Redesigning a nanobody against a bacterial DUF4387 protein

The target, a bacterial DUF4387 domain-containing protein: MDKKMVKLKDIAKVIRSKNAGPFELTFDVIFKTKEDYEKVKSCGAINRELVAKLYGIEPEKILNFVFFDAANAFKFTIPRMRPQGSVGEIDMHGAQQYVPLFDIEIPL

The starting nanobody: EVQLVESGGGLVQAGESLRLSCAASGSTSGIKMMGWYRQPPGKQREGVAAITSSGYTMYAESVKGRFAISKANAKNTVYLQMNSLRPEDTAVYYCKVRDGEDHYWGQGTQVTVSS

The predicted pose of the binder on its target:
């Protein structure tokens, strides 16, 4: 059987970002079902290298990357490359930085 | 566990400089970022500066151009050079590290800037 590619936004209940203090951005993805969470976790499609590429940073700059089984969620934290409220920042609270995650393709 | 020891605080006059140090010990291999926060009298703790393990530096707007953060990797030590100090810089300064989901704070060092 051919693998089906699905977009993260279609299997996630929540995709959000927020400031974790003045120097950090934290991203949360909560899945609609435990089944999809477990498939995503086990298939390895979401990893540090992918996040690094999406956000234009070296993988070493990822401050935290973790799967939370109890919440059917994964979470990662990166440094804020532009200070909160600086010239050129379009989201002073970090709440809209999650958009690059929407179209991540997961082979299910 | 990570233990943090700050030093270098004190009483100075406006316009003078201080250099703070923070030495990290214990299980330090997972530390990806170290930083300085401060709590002014009667106010909430606020960020001052941070440096990543790769050397990328970040500053609060209120201290840009006056403060400089740096690190000595071999000693797991971060420094905050504070120049052109002002009375509003008066605060307890805390070192902080992040190791995954864990956050470790130092005991704090008092900086008092008189006019």
């Amino acid at each position: 059987m051919d693998k089906k590619m699905v977009k993260l936004k279609d299997i996630a209940k929540v995709i959000r970002s927020k400031n974790a203090g003045p120097f950090e951005l934290t991203f949360d993805v909560i899945f609609k079902t435990k089944e999809d969470y477990e498939k995503v976790k086990s298939c390895g499609a979401i990893n540090r290298e992918l996040v690094a590429k999406l956000y234009g940073i070296e993988p070493e700059k990822i401050l935290n990357f973790v799967f939370f089984d109890a919440a059917n969620a994964f979470k990662f934290t990166i440094p804020r490359m532009r200070p909160q409220g600086s010239v050129g920042e379009i989201d002073m609270h970090g709440a809209q930085q999650y958009v690059p995650l929407f179209d991540i393709e997961i082979p299910l | 566990e990570v233990q943090l020891v700050e030093s270098g605080g004190g009483l100075v006059q406006a316009g003078e400089s201080l250099r703070l140090s923070c030495a990290a010990s214990g299980s330090t291999s997972g530390i990806k970022m170290m930083g300085w926060y401060r709590q002014p009298p009667g106010k909430q703790r606020e960020g001052v500066a941070a440096i990543t393990s790769s050397g990328y530096t970040m500053y609060a707007e209120s201290v840009k151009g006056r403060f400089a953060i740096s690190k000595a990797n071999a000693k797991n030590t971060v420094y905050l050079q504070m120049n052109s100090l002002r009375p509003e810089d008066t605060a307890v300064y805390y070192c902080k590290v992040r190791d995954g989901e864990d956050h470790y704070w130092g005991q704090g060092t008092q900086v008092t800037v008189s006019s």

The site combined strand residues of the target, including E24, L63, N64 and K75, with loop residues around F23 and M81 and the helical K61. In the nanobody's CDR1, K32 and M33 lay against the target's L63. Framework Y37 and CDR2's A50 and M58 gathered around the target's F23, while T52 met its P79 and Y56 its K61 and M81. In CDR3, R98 and E101 formed salt bridges to the target's E24 and K75, respectively.

All structures and changes in binding here were computed, not measured. Residues are numbered sequentially along each chain, without an antibody numbering scheme. Each mutant was built from and compared with the incumbent, the best design up to that point.

1. M58F+R98I+E101H was a much poorer predicted binder. It could not be placed reliably on the target. The changes removed the charges that paired with the target's E24 and K75 and put a rigid ring at a position touching its F23, so several causes were plausible.

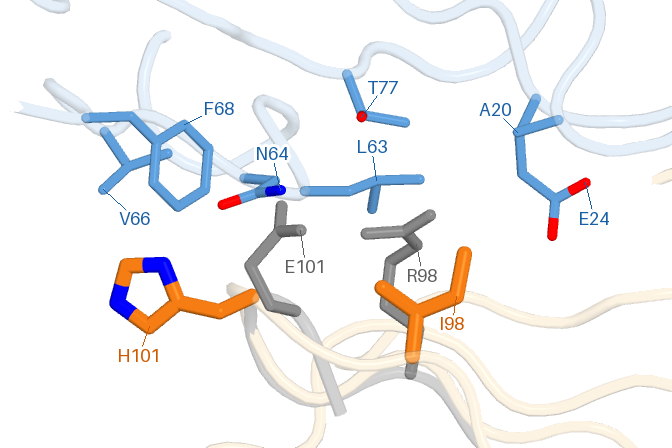
E101H and R98I near the target's E24, L63, N64 and F68, with old side chains in gray, new ones in orange and target residues in blue. Here and below, any dashes link polar atoms that lie close in one sampled model; the text counts only contacts that most of the models share.

2. M33R+G100F+E101D also gave a much poorer predicted binder, with no dependable bound structure. Arginine brought a charge beside the target's greasy L63, and phenylalanine replaced a flexible glycine. Aspartate kept the charge at 101 but may have been too short to reach the target's K75.

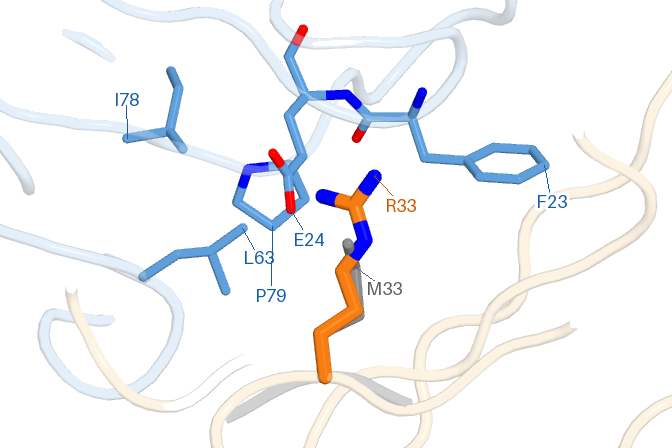
M33R, laid onto the earlier design's pose, near the target's F23, E24 and L63.

3. With K32I+Y59M+E101W, the nanobody became a much poorer predicted binder. Its position on the target was uncertain. Tryptophan could not reproduce glutamate's salt bridge to the target's K75, a likely cost, though the other changes may have contributed.

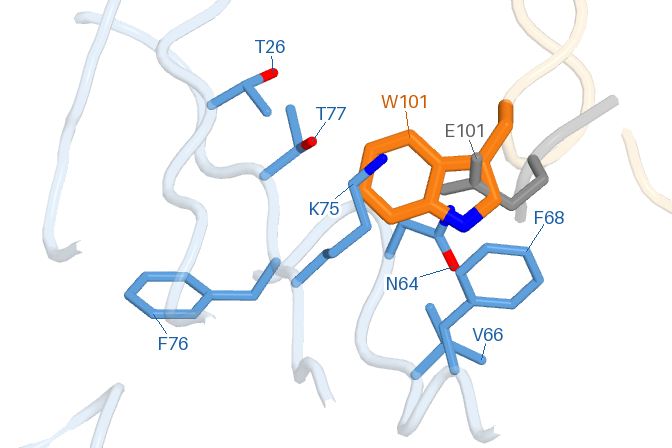
E101W near the target's N64, V66, F68 and K75.

4. Y56R alone made a much poorer predicted binder. The tyrosine had rested against the target's K61 and hydrogen-bonded to the backbone of its M81, whereas the mutant found no convincing placement. Trading an aromatic ring for a positive charge next to a lysine was probably unfavorable.

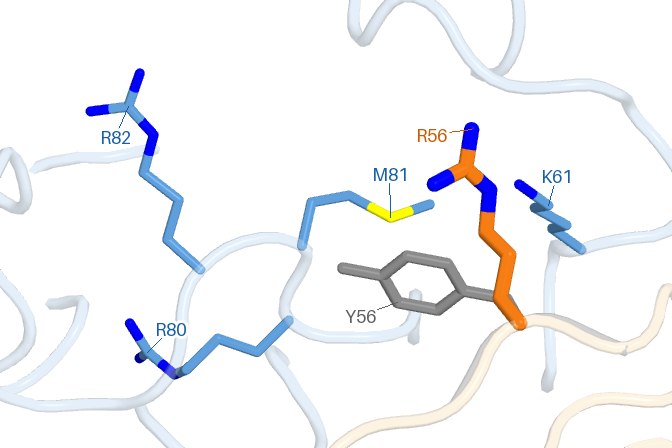
Y56R, laid onto the earlier design's pose, near the target's K61, R80 and M81.

5. T52V produced a better predicted binder and became the incumbent. Threonine had packed against the target's P79, and valine reached its K61 and L63 as well. The swap replaces a hydroxyl with a methyl while keeping nearly the same shape, which likely suited a patch made of proline, leucine and the hydrocarbon stem of lysine.

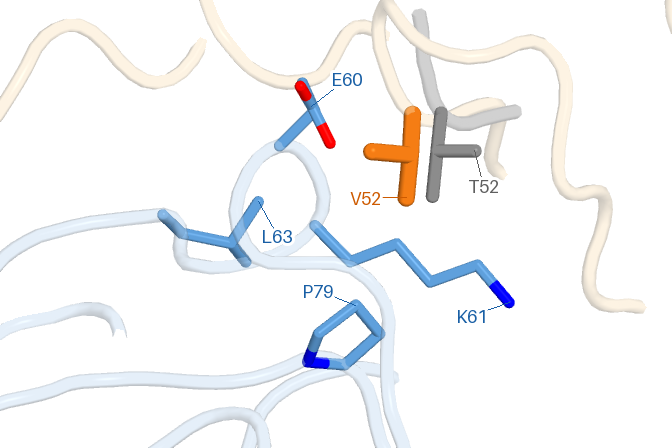
T52V near the target's K61, L63 and P79.

6. M33L, too, was a better predicted binder, and it was carried forward with T52V. Leucine touched the target's E24 and L63 just as methionine had, so the contacts did not explain the gain. A less flexible hydrophobic side chain may have filled the space at a lower cost in lost motion.

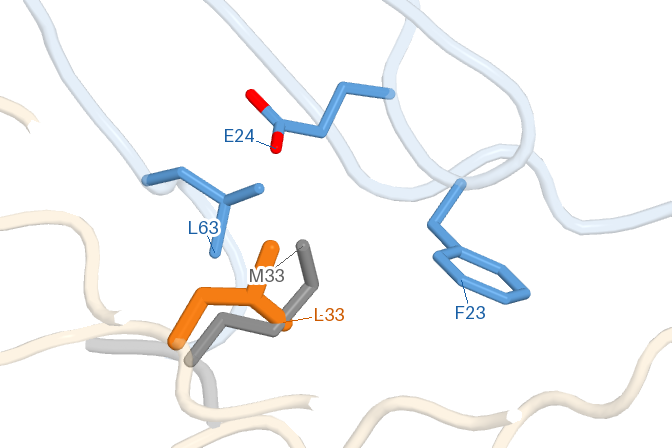
M33L near the target's F23, E24 and L63.

7. L33Q+Y56K+M58L came out as a much poorer predicted binder. No trustworthy complex emerged. Glutamine made the position beside the target's L63 polar, lysine put a positive charge near its K61, and leucine reshaped the contact with its F23 and P79. Their separate effects were unknown.

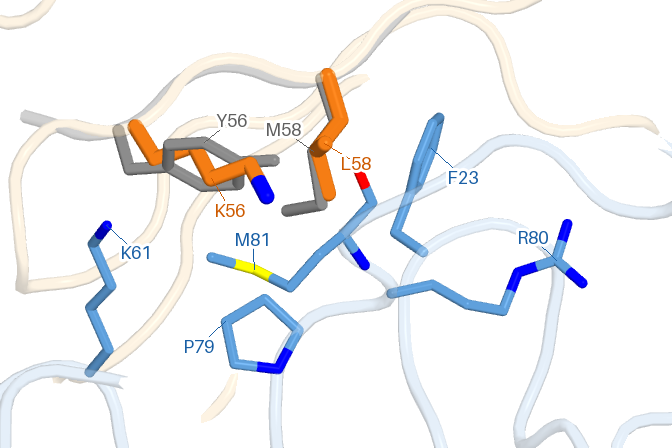
M58L and Y56K, laid onto the earlier design's pose, near the target's F23, K61, P79 and M81.

8. V52A+S54G+Y59K yielded a much poorer predicted binder. Where valine had packed against the target's L63 and P79, alanine only grazed P79. Glycine at 54 lost serine's faint contact with the target's E60 and K61, and position 59 still just brushed its F23. The reduced packing at 52 was the most visible suspect.

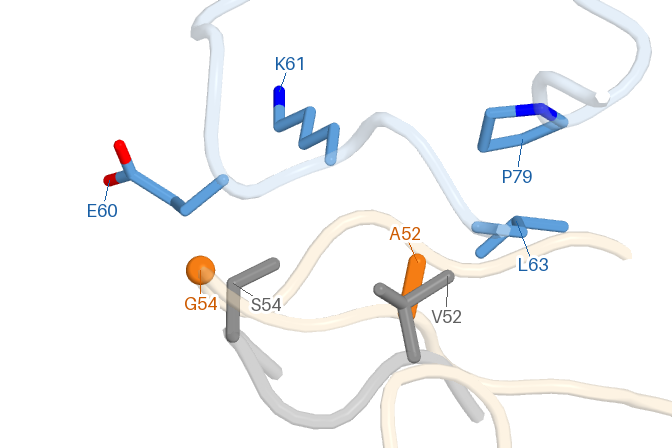
V52A and S54G near the target's E60, K61, L63 and P79.

9. Combining S54W+Y56M+R98Y gave a much poorer predicted binder. Tryptophan spread across the target's K61, L63 and P79, and the nanobody's G100 gained a backbone hydrogen bond to the target's N64. However, M56 kept only the P79 contact, and Y98 gave up the salt bridge to the target's E24. The nanobody's L33 and V52 also lost their packing on L63 and P79, respectively, and E101 its hydrogen bond to N64. The new contacts seemed to come at the expense of established ones.

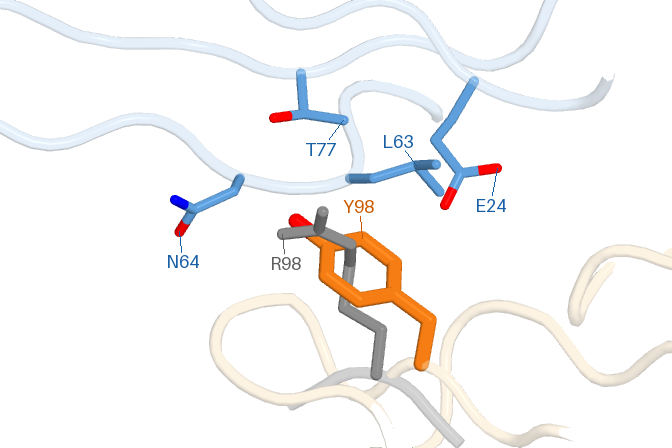
R98Y near the target's E24, L63, N64 and T77.

10. L33Y+Y56V+E101I was a much poorer predicted binder, and its binding arrangement remained unresolved. Tyrosine may have crowded the target's E24 and L63, valine offered less surface to its K61, P79 and M81, and isoleucine left its K75 without the acidic partner.

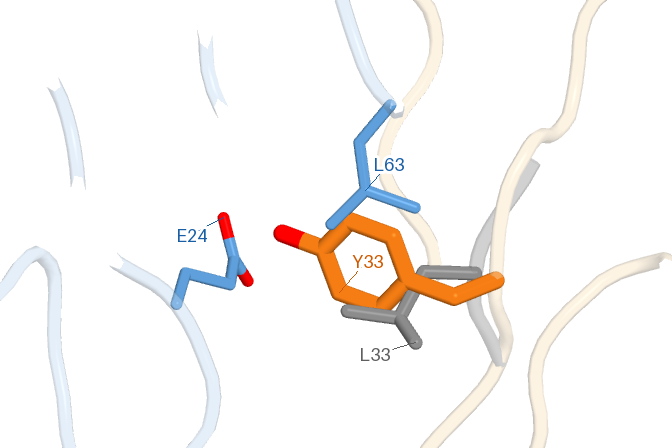
L33Y, laid onto the earlier design's pose, near the target's E24 and L63.

11. Y56R, now on the incumbent carrying T52V+M33L, was again a much poorer predicted binder. This time arginine hydrogen-bonded to the backbone of the target's R80, but tyrosine's packing on K61, P79 and M81 was gone, and the nanobody's V52 slipped off the target's L63. A hydrogen bond was apparently no substitute for the ring's broad contact.

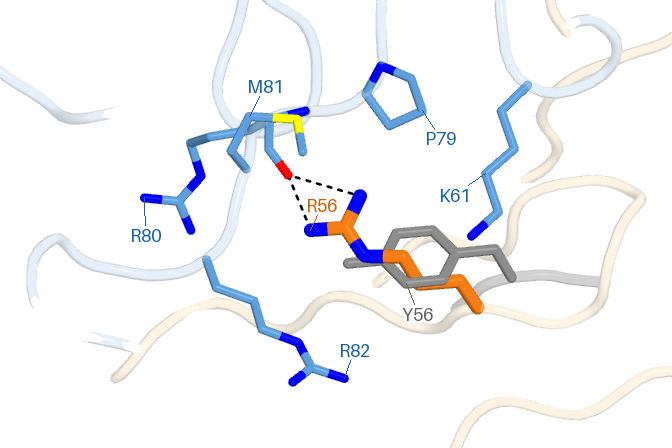
Y56R near the target's K61, P79, R80 and M81.

12. K32N+V52L+G100R left the nanobody a much poorer predicted binder. Asparagine removed a positive charge close to the target's R48 and hydrogen-bonded to the backbone of its L63, while R100 made only glancing contact. Leucine at 52 met the target's K61 and P79 but no longer L63. The nanobody's L33 also left L63, and its Y56 left P79. The larger residue at 52 may have unsettled its neighbors, though it was not tested alone.

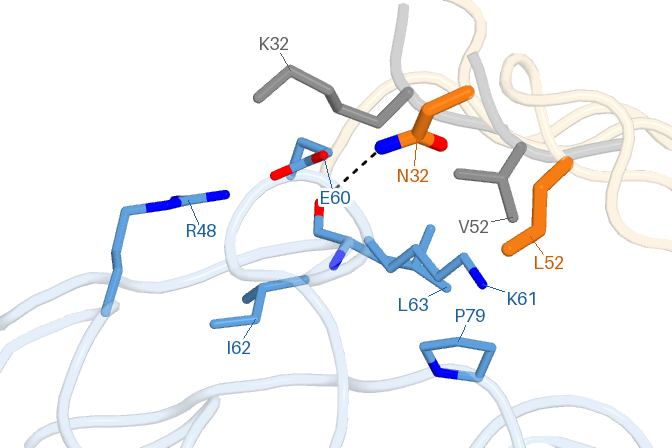
V52L and K32N near the target's R48, K61, L63 and P79.

13. S54D+T57P+Y59F was a better predicted binder, and all three changes passed into the new incumbent. Serine had barely reached the target, but aspartate packed against its K61 and formed a salt bridge with it. That plausibly outweighed the like charge of the target's nearby E58, along with the packing V52 lost on L63 and Y56 lost on P79. The nanobody's P57 made no lasting contact and F59 only skimmed the target's F23. Either could have helped by shaping CDR2, so D54 could not take sole credit.

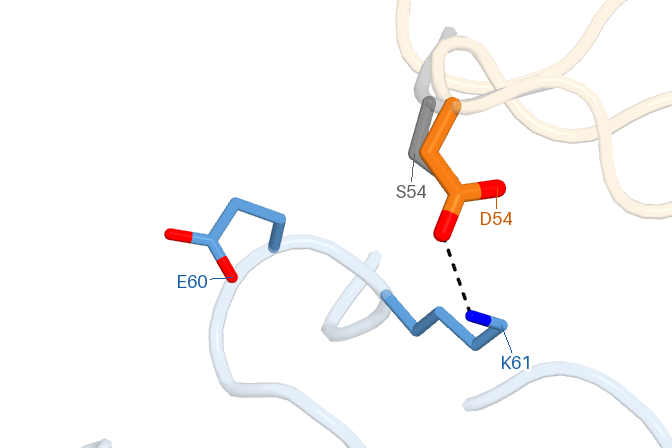
S54D near the target's E60 and K61.

14. The single change A50P resulted in a much poorer predicted binder. Alanine had sat against the target's F23, and with proline no reliable complex was found. Proline lacks a backbone NH and restricts the chain, so it may have distorted this part of the nanobody.

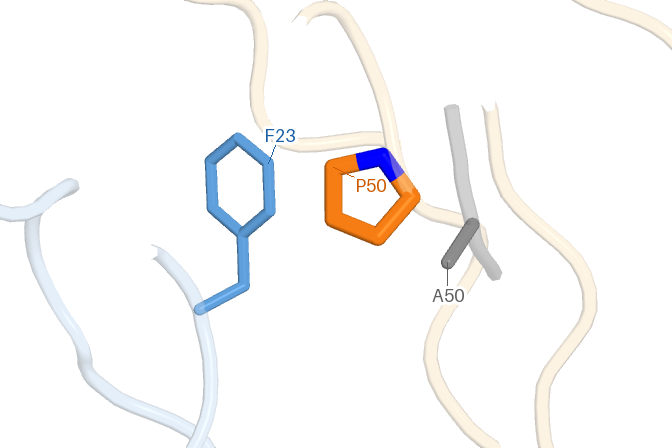
A50P near the target's F23.

15. R98L made a poorer predicted binder. Leucine still touched the target's L63, but it lost arginine's salt bridge to E24 and its packing on E24 and T77. The nanobody's E101 also stopped packing on the target's N64 and K75. This suggested that arginine supplied both charge and reach, and helped seat the rest of CDR3.

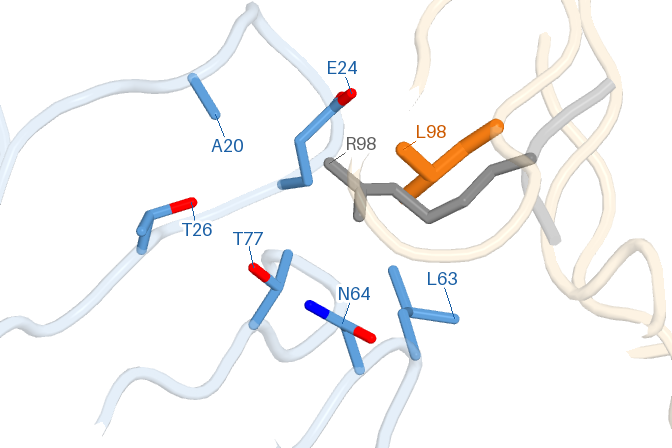
R98L near the target's E24, L63, N64 and T77.

16. K32W+A50L+R98T turned out a much poorer predicted binder, lacking any well-defined placement. Threonine could not maintain the salt bridge to the target's E24, and the larger residues at 32 and 50 may have crowded its L63 and F23.

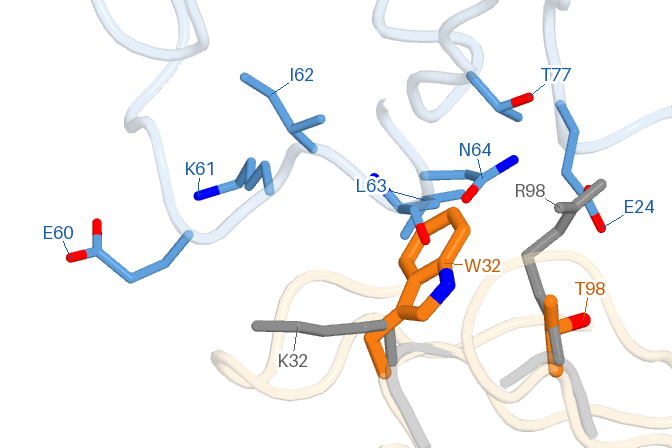
K32W and R98T, laid onto the earlier design's pose, near the target's E24, K61, L63 and T77.

17. L33V+F59S+R98G gave a much poorer predicted binder. It had no credible fit to the target. Positions 33 and 98 had both packed against the target's E24 and L63, so shrinking them together probably left that patch uncovered, besides removing the salt bridge. Losing the ring at 59 may have added to the cost.

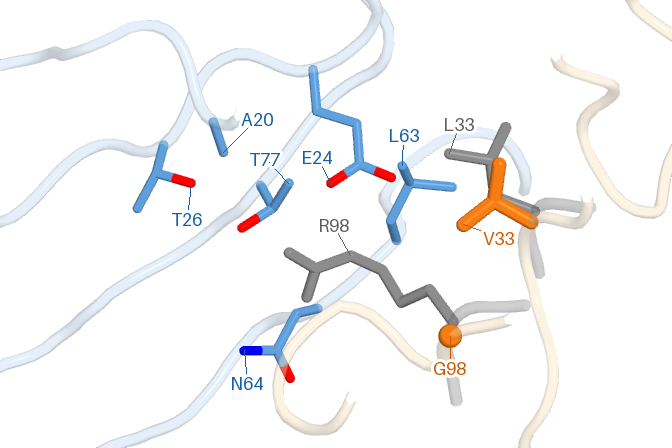
R98G and L33V near the target's E24, L63, N64 and T77.

The best design was mutant 13, carrying M33L+T52V+S54D+T57P+Y59F. It was a much better predicted binder than the starting nanobody, although confidence in its modelled interface was only moderate.

Its sequence: EVQLVESGGGLVQAGESLRLSCAASGSTSGIKLMGWYRQPPGKQREGVAAIVSDGYPMFAESVKGRFAISKANAKNTVYLQMNSLRPEDTAVYYCKVRDGEDHYWGQGTQVTVSS

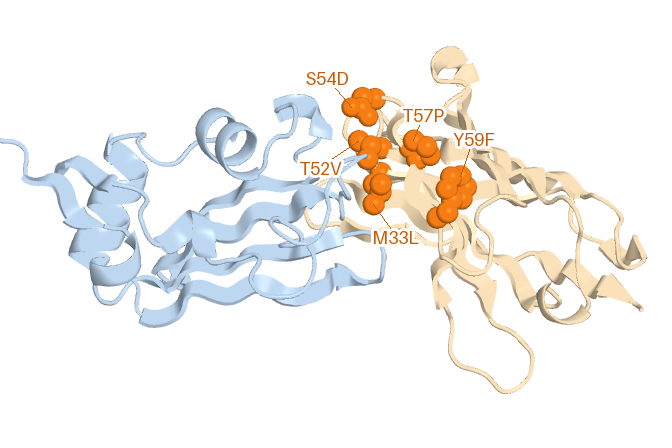
The whole final complex, with the target in pale blue, the nanobody in pale orange and side chains that differ from the start as orange spheres.

For this target, the predictions favor a hydrophobic center of modest-sized side chains, flanked by complementary charges. Leucine at nanobody position 33, against the target's E24 and L63, and valine at 52, against its K61 and P79, each improved predicted binding alone. Tyrosine at 56 covers the target's K61 and M81. Around the target's F23, the best design keeps a small A50, a flexible M58 and the untested framework Y37.

The favored charges are arginine at 98 for the target's E24, glutamate at 101 for its K75 and aspartate at 54 for its K61. The evidence is firmest for R98, since 101 and 54 only ever changed alongside other positions. The predictions argue most directly against arginine at 56, proline at 50 and leucine at 98. More tentatively, they discourage polar or bulky residues at 33, resizing the valine at 52, and giving up a salt bridge in exchange for extra packing.